The target was a MurR/RpiR family transcriptional regulator from Mesorhizobium.

Target sequence: MKSLGLKDKPKSLHEIKTAIAKREVRLSPALEKVARQALERPEIVAFESAAEIANRCSVSTTALTRLARCFGFSTFREMKKVFQDNLRSGSARFATQAPKIVRSVQPG

Starting nanobody, numbered sequentially along the chain: QVQLVESGGGLVQAGGTLKLSCAASGSISNIDSMAWYRQAPGKQRELVASILSDGSTLYADSVKGRFTISKDNAENTLYLRMNSLKPEDTAVYYCKAIWVFGDDDADYWGQGTQVTVSS

Backbone model:
């Protein structure tokens, strides 16, 4: 498996999705479920604390840190910043409003 | 490190309007984002609305179009304007701040303010 260690951490949600799909990271079944839940609702990751995200996924905050490290982030907060940056891209704006609500602002 | 004080709750008839306030004090430079949650009796606490430091917002489906979250950065006060209130909006509303320290974050919660919507 490709290591995403200190030099090749993903810069976008697309890169995270690609790394999982191409098996470029090695995730336990539990961590894979957490990663998929995060990618299904990226706005929740962007807006909520590690404690709230862990609770939603039924894991510990330690598991979130381990997930981040599988992708080469030093901390879950670094990974969370990728999700926050995704909110600011045009393709994600319709998803940054509350679930099932159309976005209230035009693409920037 | 952060103290949050909610106000503005009360009793209002269905269709009415309330504006909640949450004043933040203490180590406020480390606050990454703020949000409103609510908890009705016997129910789980749920996210109502959230705002990031860059102004990006998220709303629960049940309140979209009726509620507006905003923050006054000069006063470090979070607001929730609630229009077209319904009995199902009856809950204790909590202010939350995500405080960042080093590589981690923590939630700070206010004590809550009761909102009761009568039909």
């Amino acid at each position: 498996m490709k290591s995403l260690g200190l030099k090749d951490k993903p810069k976008s949600l697309h890169e995270i999705k690609t790394a999982i799909a191409k098996r470029e990271v090695r995730l336990s079944p539990a961590l894979e479920k957490v990663a998929r839940q995060a990618l299904e609702r990226p706005e929740i990751v962007a807006f909520e604390s590690a404690a709230e995200i862990a609770n939603r996924c039924s894991v510990s905050t330690t598991a979130l840190t381990r997930l981040a490290r599988c992708f080469g982030f030093s901390t879950f907060r670094e990974m969370k910043k990728v999700f926050q940056d995704n909110l600011r891209s045009g393709s994600a704006r319709f998803a940054t409003q509350a679930p099932k609500i159309v976005r209230s602002v035009q693409p920037g | 490190q952060v103290q949050l004080v909610e106000s503005g709750g009360g009793l209002v008839q269905a269709g009415g309007t309330l504006k909640l306030s949450c004043a933040a004090s203490g180590s406020i430079s480390n606050i990454d984002s703020m949000a409103w949650y609510r908890q009705a009796p016997g129910k789980q606490r749920e996210l109502v609305a959230s705002i990031l430091s860059d102004g990006s917002t998220l709303y629960a489906d049940s309140v979209k179009g009726r509620f507006t979250i905003s923050k006054d950065n000069a006063e470090n006060t979070l607001y929730l304007r609630m229009n077209s209130l319904k009995p199902e909006d009856t809950a204790v509303y909590y202010c939350k701040a995500i405080w960042v320290f080093g590589d981690d974050d923590a939630d700070y919660w206010g004590q809550g303010t009761q909102v009761t919507v009568s039909s």

All the structures, and every gain or loss in binding, were computed rather than measured.

The first step, K96N, greatly weakened predicted binding relative to the starting design. Lys96, in the binder's CDR3, had only grazed the target's Ser49 and Glu52, yet with asparagine there the nanobody could not be placed reliably. The lysine's positive charge may have mattered near that acidic glutamate even without close contact. The starting sequence remained the working design.

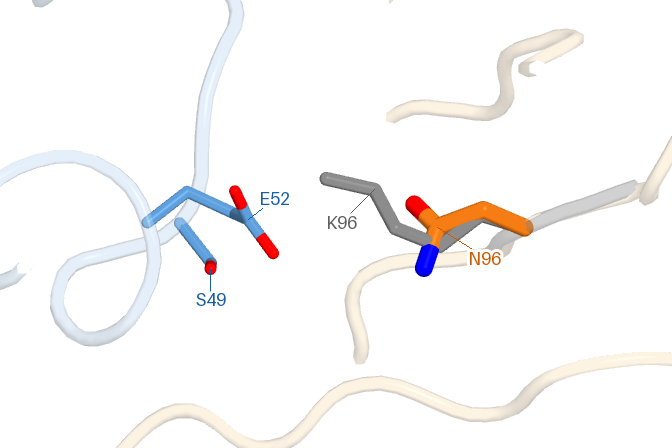
K96N beside the target's Ser49 and Glu52, with the old side chain in gray, the new one in orange and target residues in blue. These views use one predicted model apiece and draw its polar contacts as dashes; the text counts only contacts that most of the models share.

The Y59I variant was predicted to bind far worse and was dropped. Tyr59, in CDR2, had made glancing contact with the target's Pro99, and the isoleucine version gave no trustworthy complex. So faint a contact did not explain so large a loss.

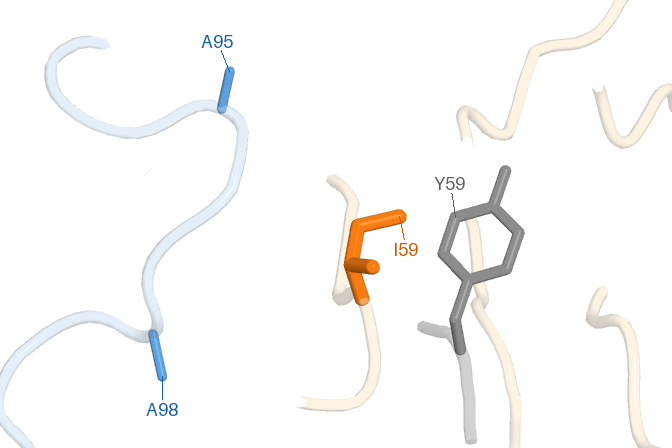
Y59I, shown with Ala95 and Ala98 of the target.

When D32W+D54S was set against the working design, the predicted advantage lay heavily with the working design. Asp32 in CDR1 had formed a salt bridge with the target's Arg77, and Asp54 in CDR2 another with its Arg88. The variant had no convincing binding mode. Removing both acidic partners of those arginines was a plausible cause, as was the bulk of tryptophan, but neither swap was tested alone.

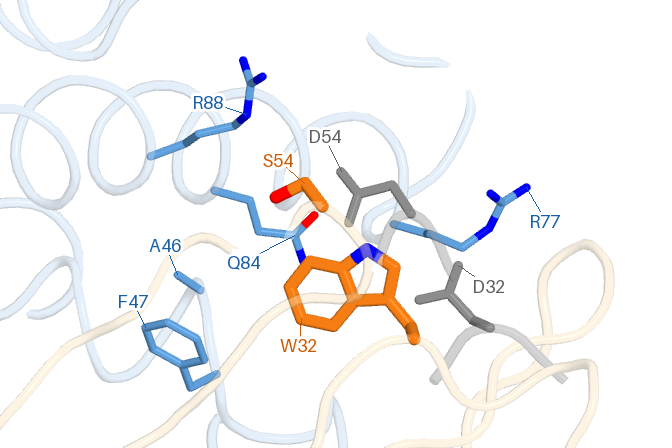
D32W+D54S among the target's Ala46, Phe47, Arg77, Gln84 and Arg88.

With L58K+V100I, computed binding went up, and this variant became the working design. In CDR2, Lys58 lay against the target's Glu43 and Phe47 as the leucine had, while in CDR3, Ile100 kept the valine's contact with the target's Arg77. Lysine can lay its methylenes on an aromatic ring while bringing a positive charge toward a glutamate, and isoleucine offers a little more nonpolar surface. Either might have helped, but their effects could not be separated.

The nanobody also shifted on the target. Its Lys96 now formed a salt bridge with the target's Glu52, and its Asp32 engaged the target's Lys80 and Gln84 instead of Arg77, so the gain may have come partly from elsewhere in the interface.

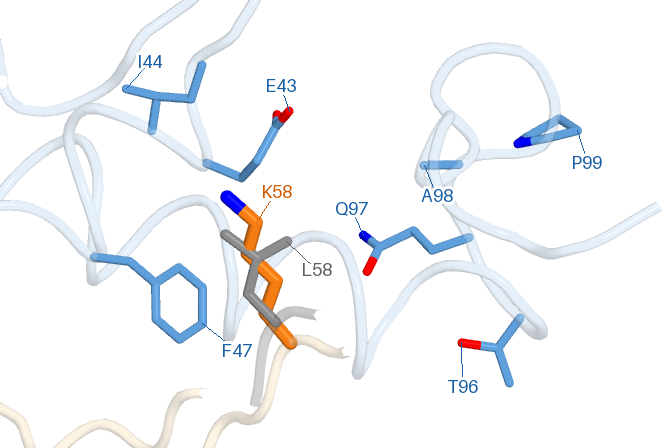
L58K with surrounding target residues, including Glu43, Ile44 and Phe47.

S33T was expected to lower affinity, and the serine was kept. This CDR1 residue had just brushed the target's Phe47, and threonine brushed its Ala46 and Gln84 as well. The binder moved, and its Asp107 stopped packing against the target's Glu52. The added methyl group may have nudged the nanobody aside without making a useful contact of its own.

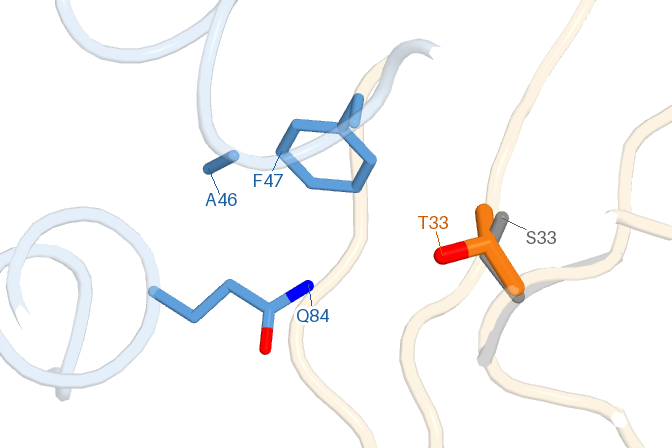
S33T next to the target's Ala46, Phe47 and Gln84.

The modelled outcome of D32E was a loss of binding, so Asp32 stayed. Glutamate made the same salt bridge to the target's Lys80 and the same hydrogen bond to its Gln84, leaving the result unexplained by the contacts. A longer, more flexible side chain may simply have cost more to hold in place.

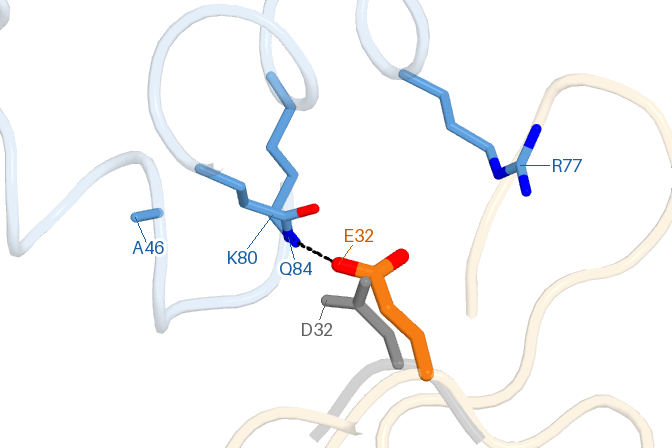
D32E with Ala46, Arg77, Lys80 and Gln84 of the target.

The swap S33K sharply weakened predicted binding and was discarded. Where serine had sat at the edge of the target's Phe47, lysine left no dependable model of the complex. Taken with the threonine result, this suggested that position 33 had little room to spare, although the new charge could also have hurt.

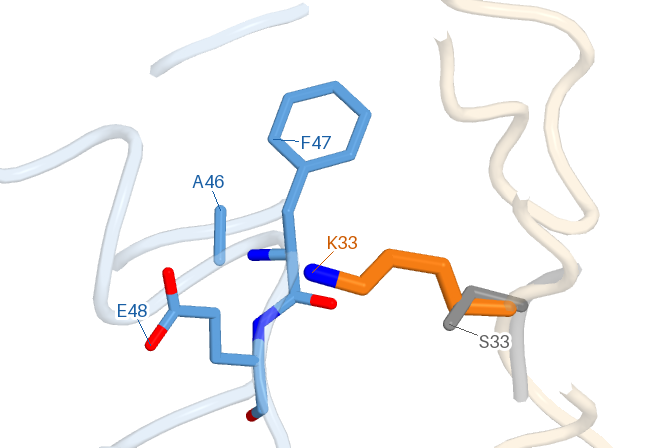
S33K near the target's Ala46, Phe47 and Glu48.

The D103R+D105P variant bound far worse in the calculations and was not kept. In CDR3, Asp103 had rested on the target's Thr75. Asp105 had done more, lying against the target's Ser49, hydrogen bonding to the backbone of its Ala50 and pairing with its Lys80. The variant could not be positioned with confidence. Proline cannot reproduce those polar side-chain interactions, and arginine would bring positive charge toward an already basic patch, so either swap could have been responsible.

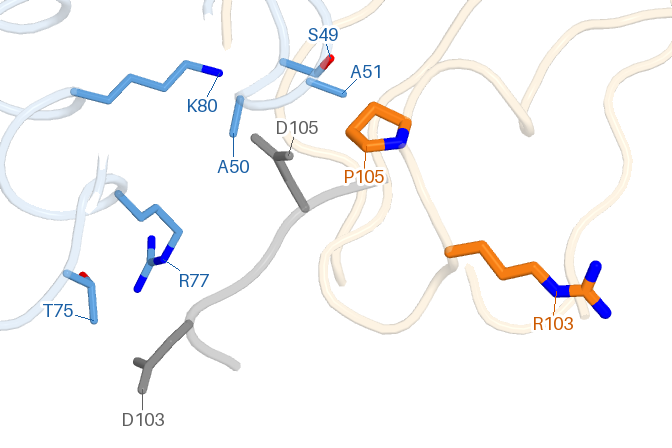
D103R+D105P with target residues including Ser49, Ala50, Thr75, Arg77 and Lys80.

Between I98T and the working design, the prediction strongly favored the working design. Ile98 in CDR3 had packed against the target's Glu48 and Ser49, and with threonine no reliable complex emerged. Although both target residues are polar, the position seemed to need nonpolar bulk fitted against them more than a hydroxyl group.

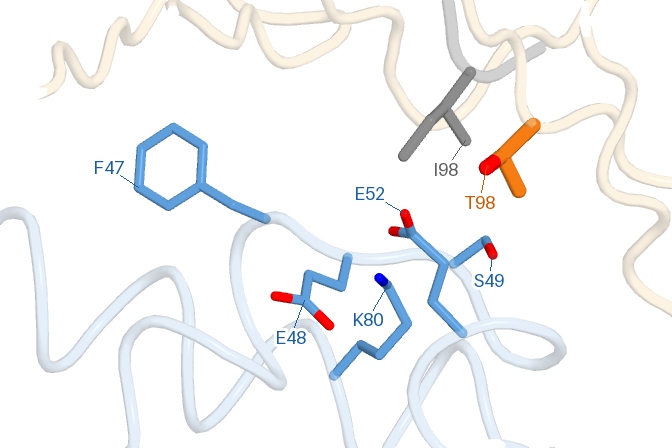
I98T alongside the target's Phe47, Glu48, Ser49, Glu52 and Lys80.

With I51K, predicted binding fell steeply, and the isoleucine was retained. Ile51 in CDR2 had hardly reached the target's Phe47, and the lysine variant found no credible placement. This residue usually points into a nanobody's core, so a charge there may have disturbed the support for CDR2.

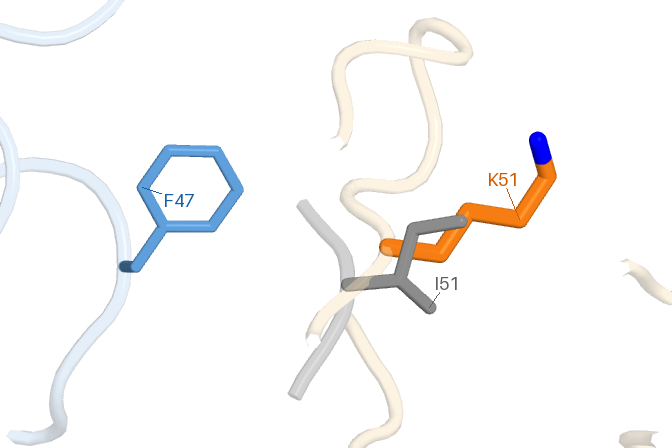
I51K and the target's Phe47.

K58R+D105E was expected to reduce affinity, and neither swap was carried forward. Arg58 stayed on the target's Phe47 but left its Glu43, instead touching its Ser91 and hydrogen bonding to the backbone of its Leu87. The binder's Glu105 kept the aspartate's contacts and added a salt bridge to the target's Arg77. The nanobody shifted, perhaps to a poorer overall fit. The new interactions did not account for the loss, and it could not be assigned to either swap.

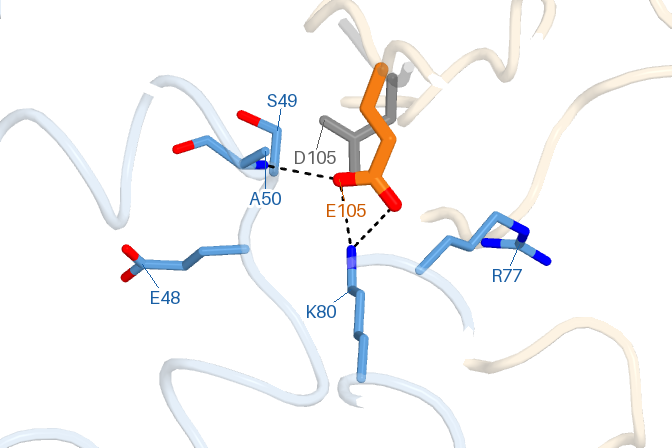
D105E among the target's Glu48, Ser49, Ala50, Arg77 and Lys80.

For K96R, the computed outcome was a large loss, and Lys96 stayed. The lysine had been salt-bridged to the target's Glu52, whereas the arginine variant gave no well-defined complex. Since asparagine had also fared badly, charge alone was apparently not enough, and the site probably suited lysine's reach and compact tip.

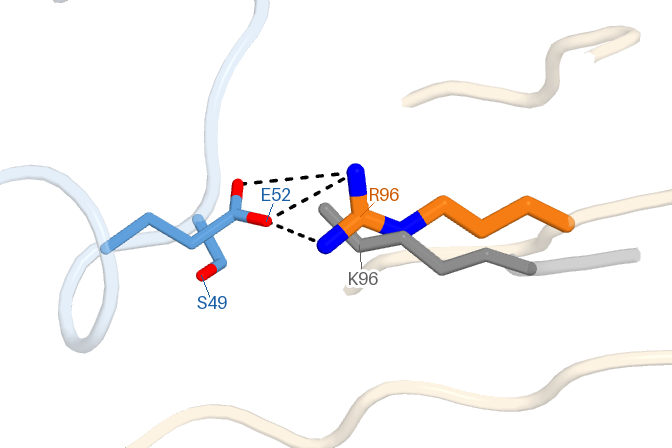
K96R beside Ser49 and Glu52 of the target.

The swap D54E improved predicted binding and was taken into the working design. Since the shift that came with L58K+V100I, the binder's Asp54 had been only marginally in touch with the target's Arg88. Glutamate packed against that arginine, and the binder's Asp32 regained its packing against the target's Arg77. The extra methylene probably closed the gap while keeping a complementary charge, though no salt bridge to Arg88 was seen.

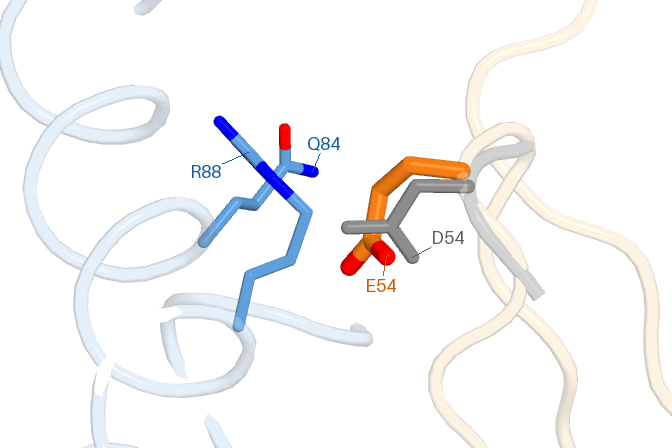
D54E with the target's Gln84 and Arg88.

The T57Y+D105N variant was predicted to bind much worse and was set aside. Thr57 in CDR2 had only skimmed the target's Phe47, while the binder's Asp105 had still held the target's Ser49, Ala50 and Lys80. No reliable arrangement was found for the variant. Asparagine can accept a backbone hydrogen bond but cannot form a salt bridge, which made the lost charge a suspect, though crowding by the tyrosine could not be excluded.

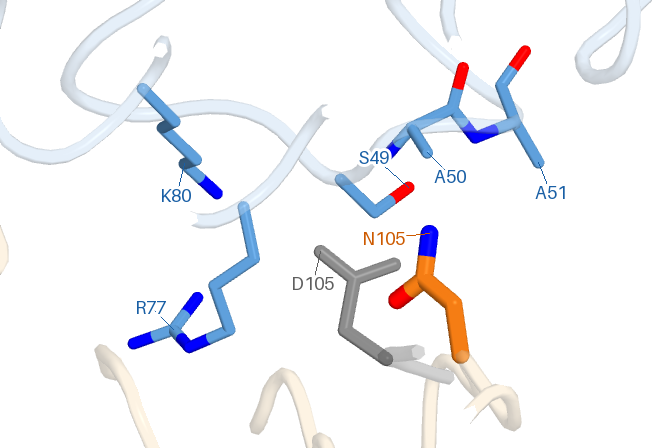
D105N near the target's Ser49, Ala50, Ala51, Arg77 and Lys80.

Comparing L52E with the working design gave the working design a wide predicted advantage. Leu52 in CDR2 had lain against the target's Phe47 and Gln84, and the glutamate version could not be seated convincingly. A carboxylate is costly to strip of water and a poor substitute for leucine against a phenyl ring, which probably explained the loss.

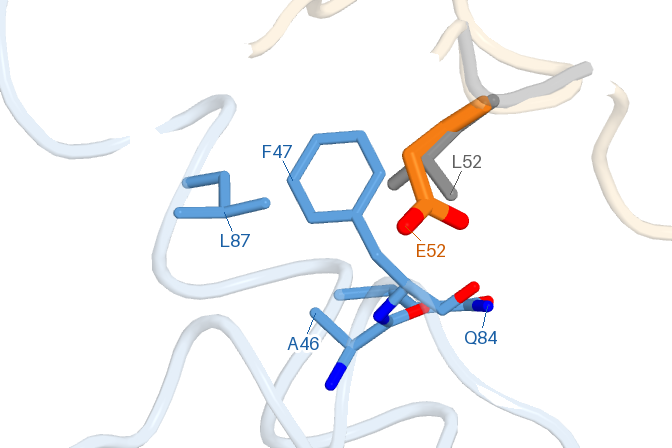
L52E among Ala46, Phe47, Gln84 and Leu87 of the target.

I98V was expected to lower affinity, so Ile98 was kept. Valine still met the target's Ser49 but no longer packed against its Glu48. As the binder resettled, its Asp105 gained packing against the target's Ala50, while its Asp32 lost packing against the target's Arg77. The loss was milder than with threonine, consistent with both size and hydrophobicity mattering here.

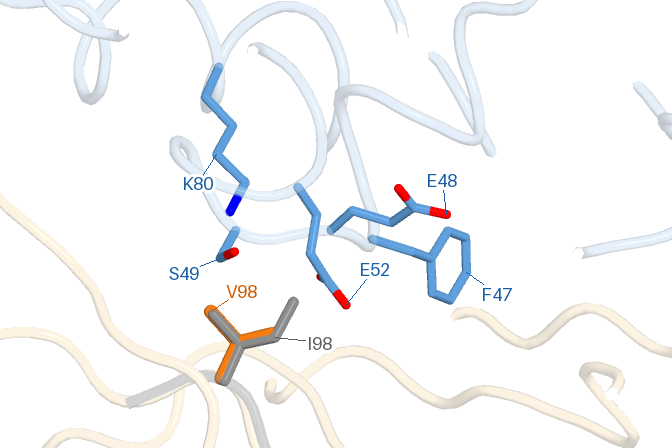
I98V with the target's Phe47, Glu48, Ser49, Glu52 and Lys80.

The best design overall carried D54E+L58K+V100I. It was predicted to bind far better than the starting nanobody, with moderate confidence in the modelled interface.

Final sequence: QVQLVESGGGLVQAGGTLKLSCAASGSISNIDSMAWYRQAPGKQRELVASILSEGSTKYADSVKGRFTISKDNAENTLYLRMNSLKPEDTAVYYCKAIWIFGDDDADYWGQGTQVTVSS

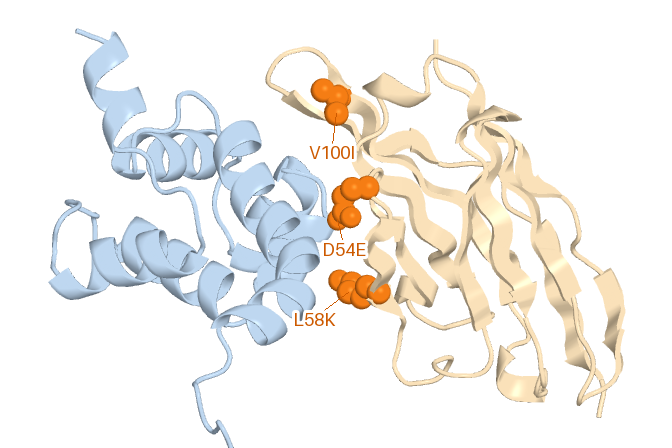
The whole final complex, with the target in pale blue, the binder in pale orange and the side chains that differ from the start as orange spheres.

The predictions favored a binder that covered the target's Phe47 with CDR2, using Ser50, a nonpolar Leu52 and the long side chain of Lys58, with Ser56 against the target's Leu87. In CDR3 they favored a full-sized isoleucine at 98 against the target's Glu48 and Ser49, and a branched nonpolar residue at 100 against its Arg77. Lys58 and Ile100 were supported only as a pair.

Around that packing, they favored charges of the appropriate length. These were aspartate at binder position 32 for the target's Arg77, Lys80 and Gln84, glutamate at 54 for its Arg88, and lysine at 96 for its Glu52. The binder's Asp105 tied the target's Ala50 backbone to its Lys80, and the binder's Asp103 lay on the target's Thr75, though neither aspartate was changed alone. Its Asp107, hydrogen bonded to the target's Ser49, went untested.

The predictions disfavored enlarging the binder's Ser33, putting charge at 51 or 52, shrinking Ile98, replacing Tyr59 with isoleucine, and every combination that removed interface acids. Even swaps that preserved charge were no safe bet, since one extra methylene improved predicted binding at position 54 and weakened it at 32.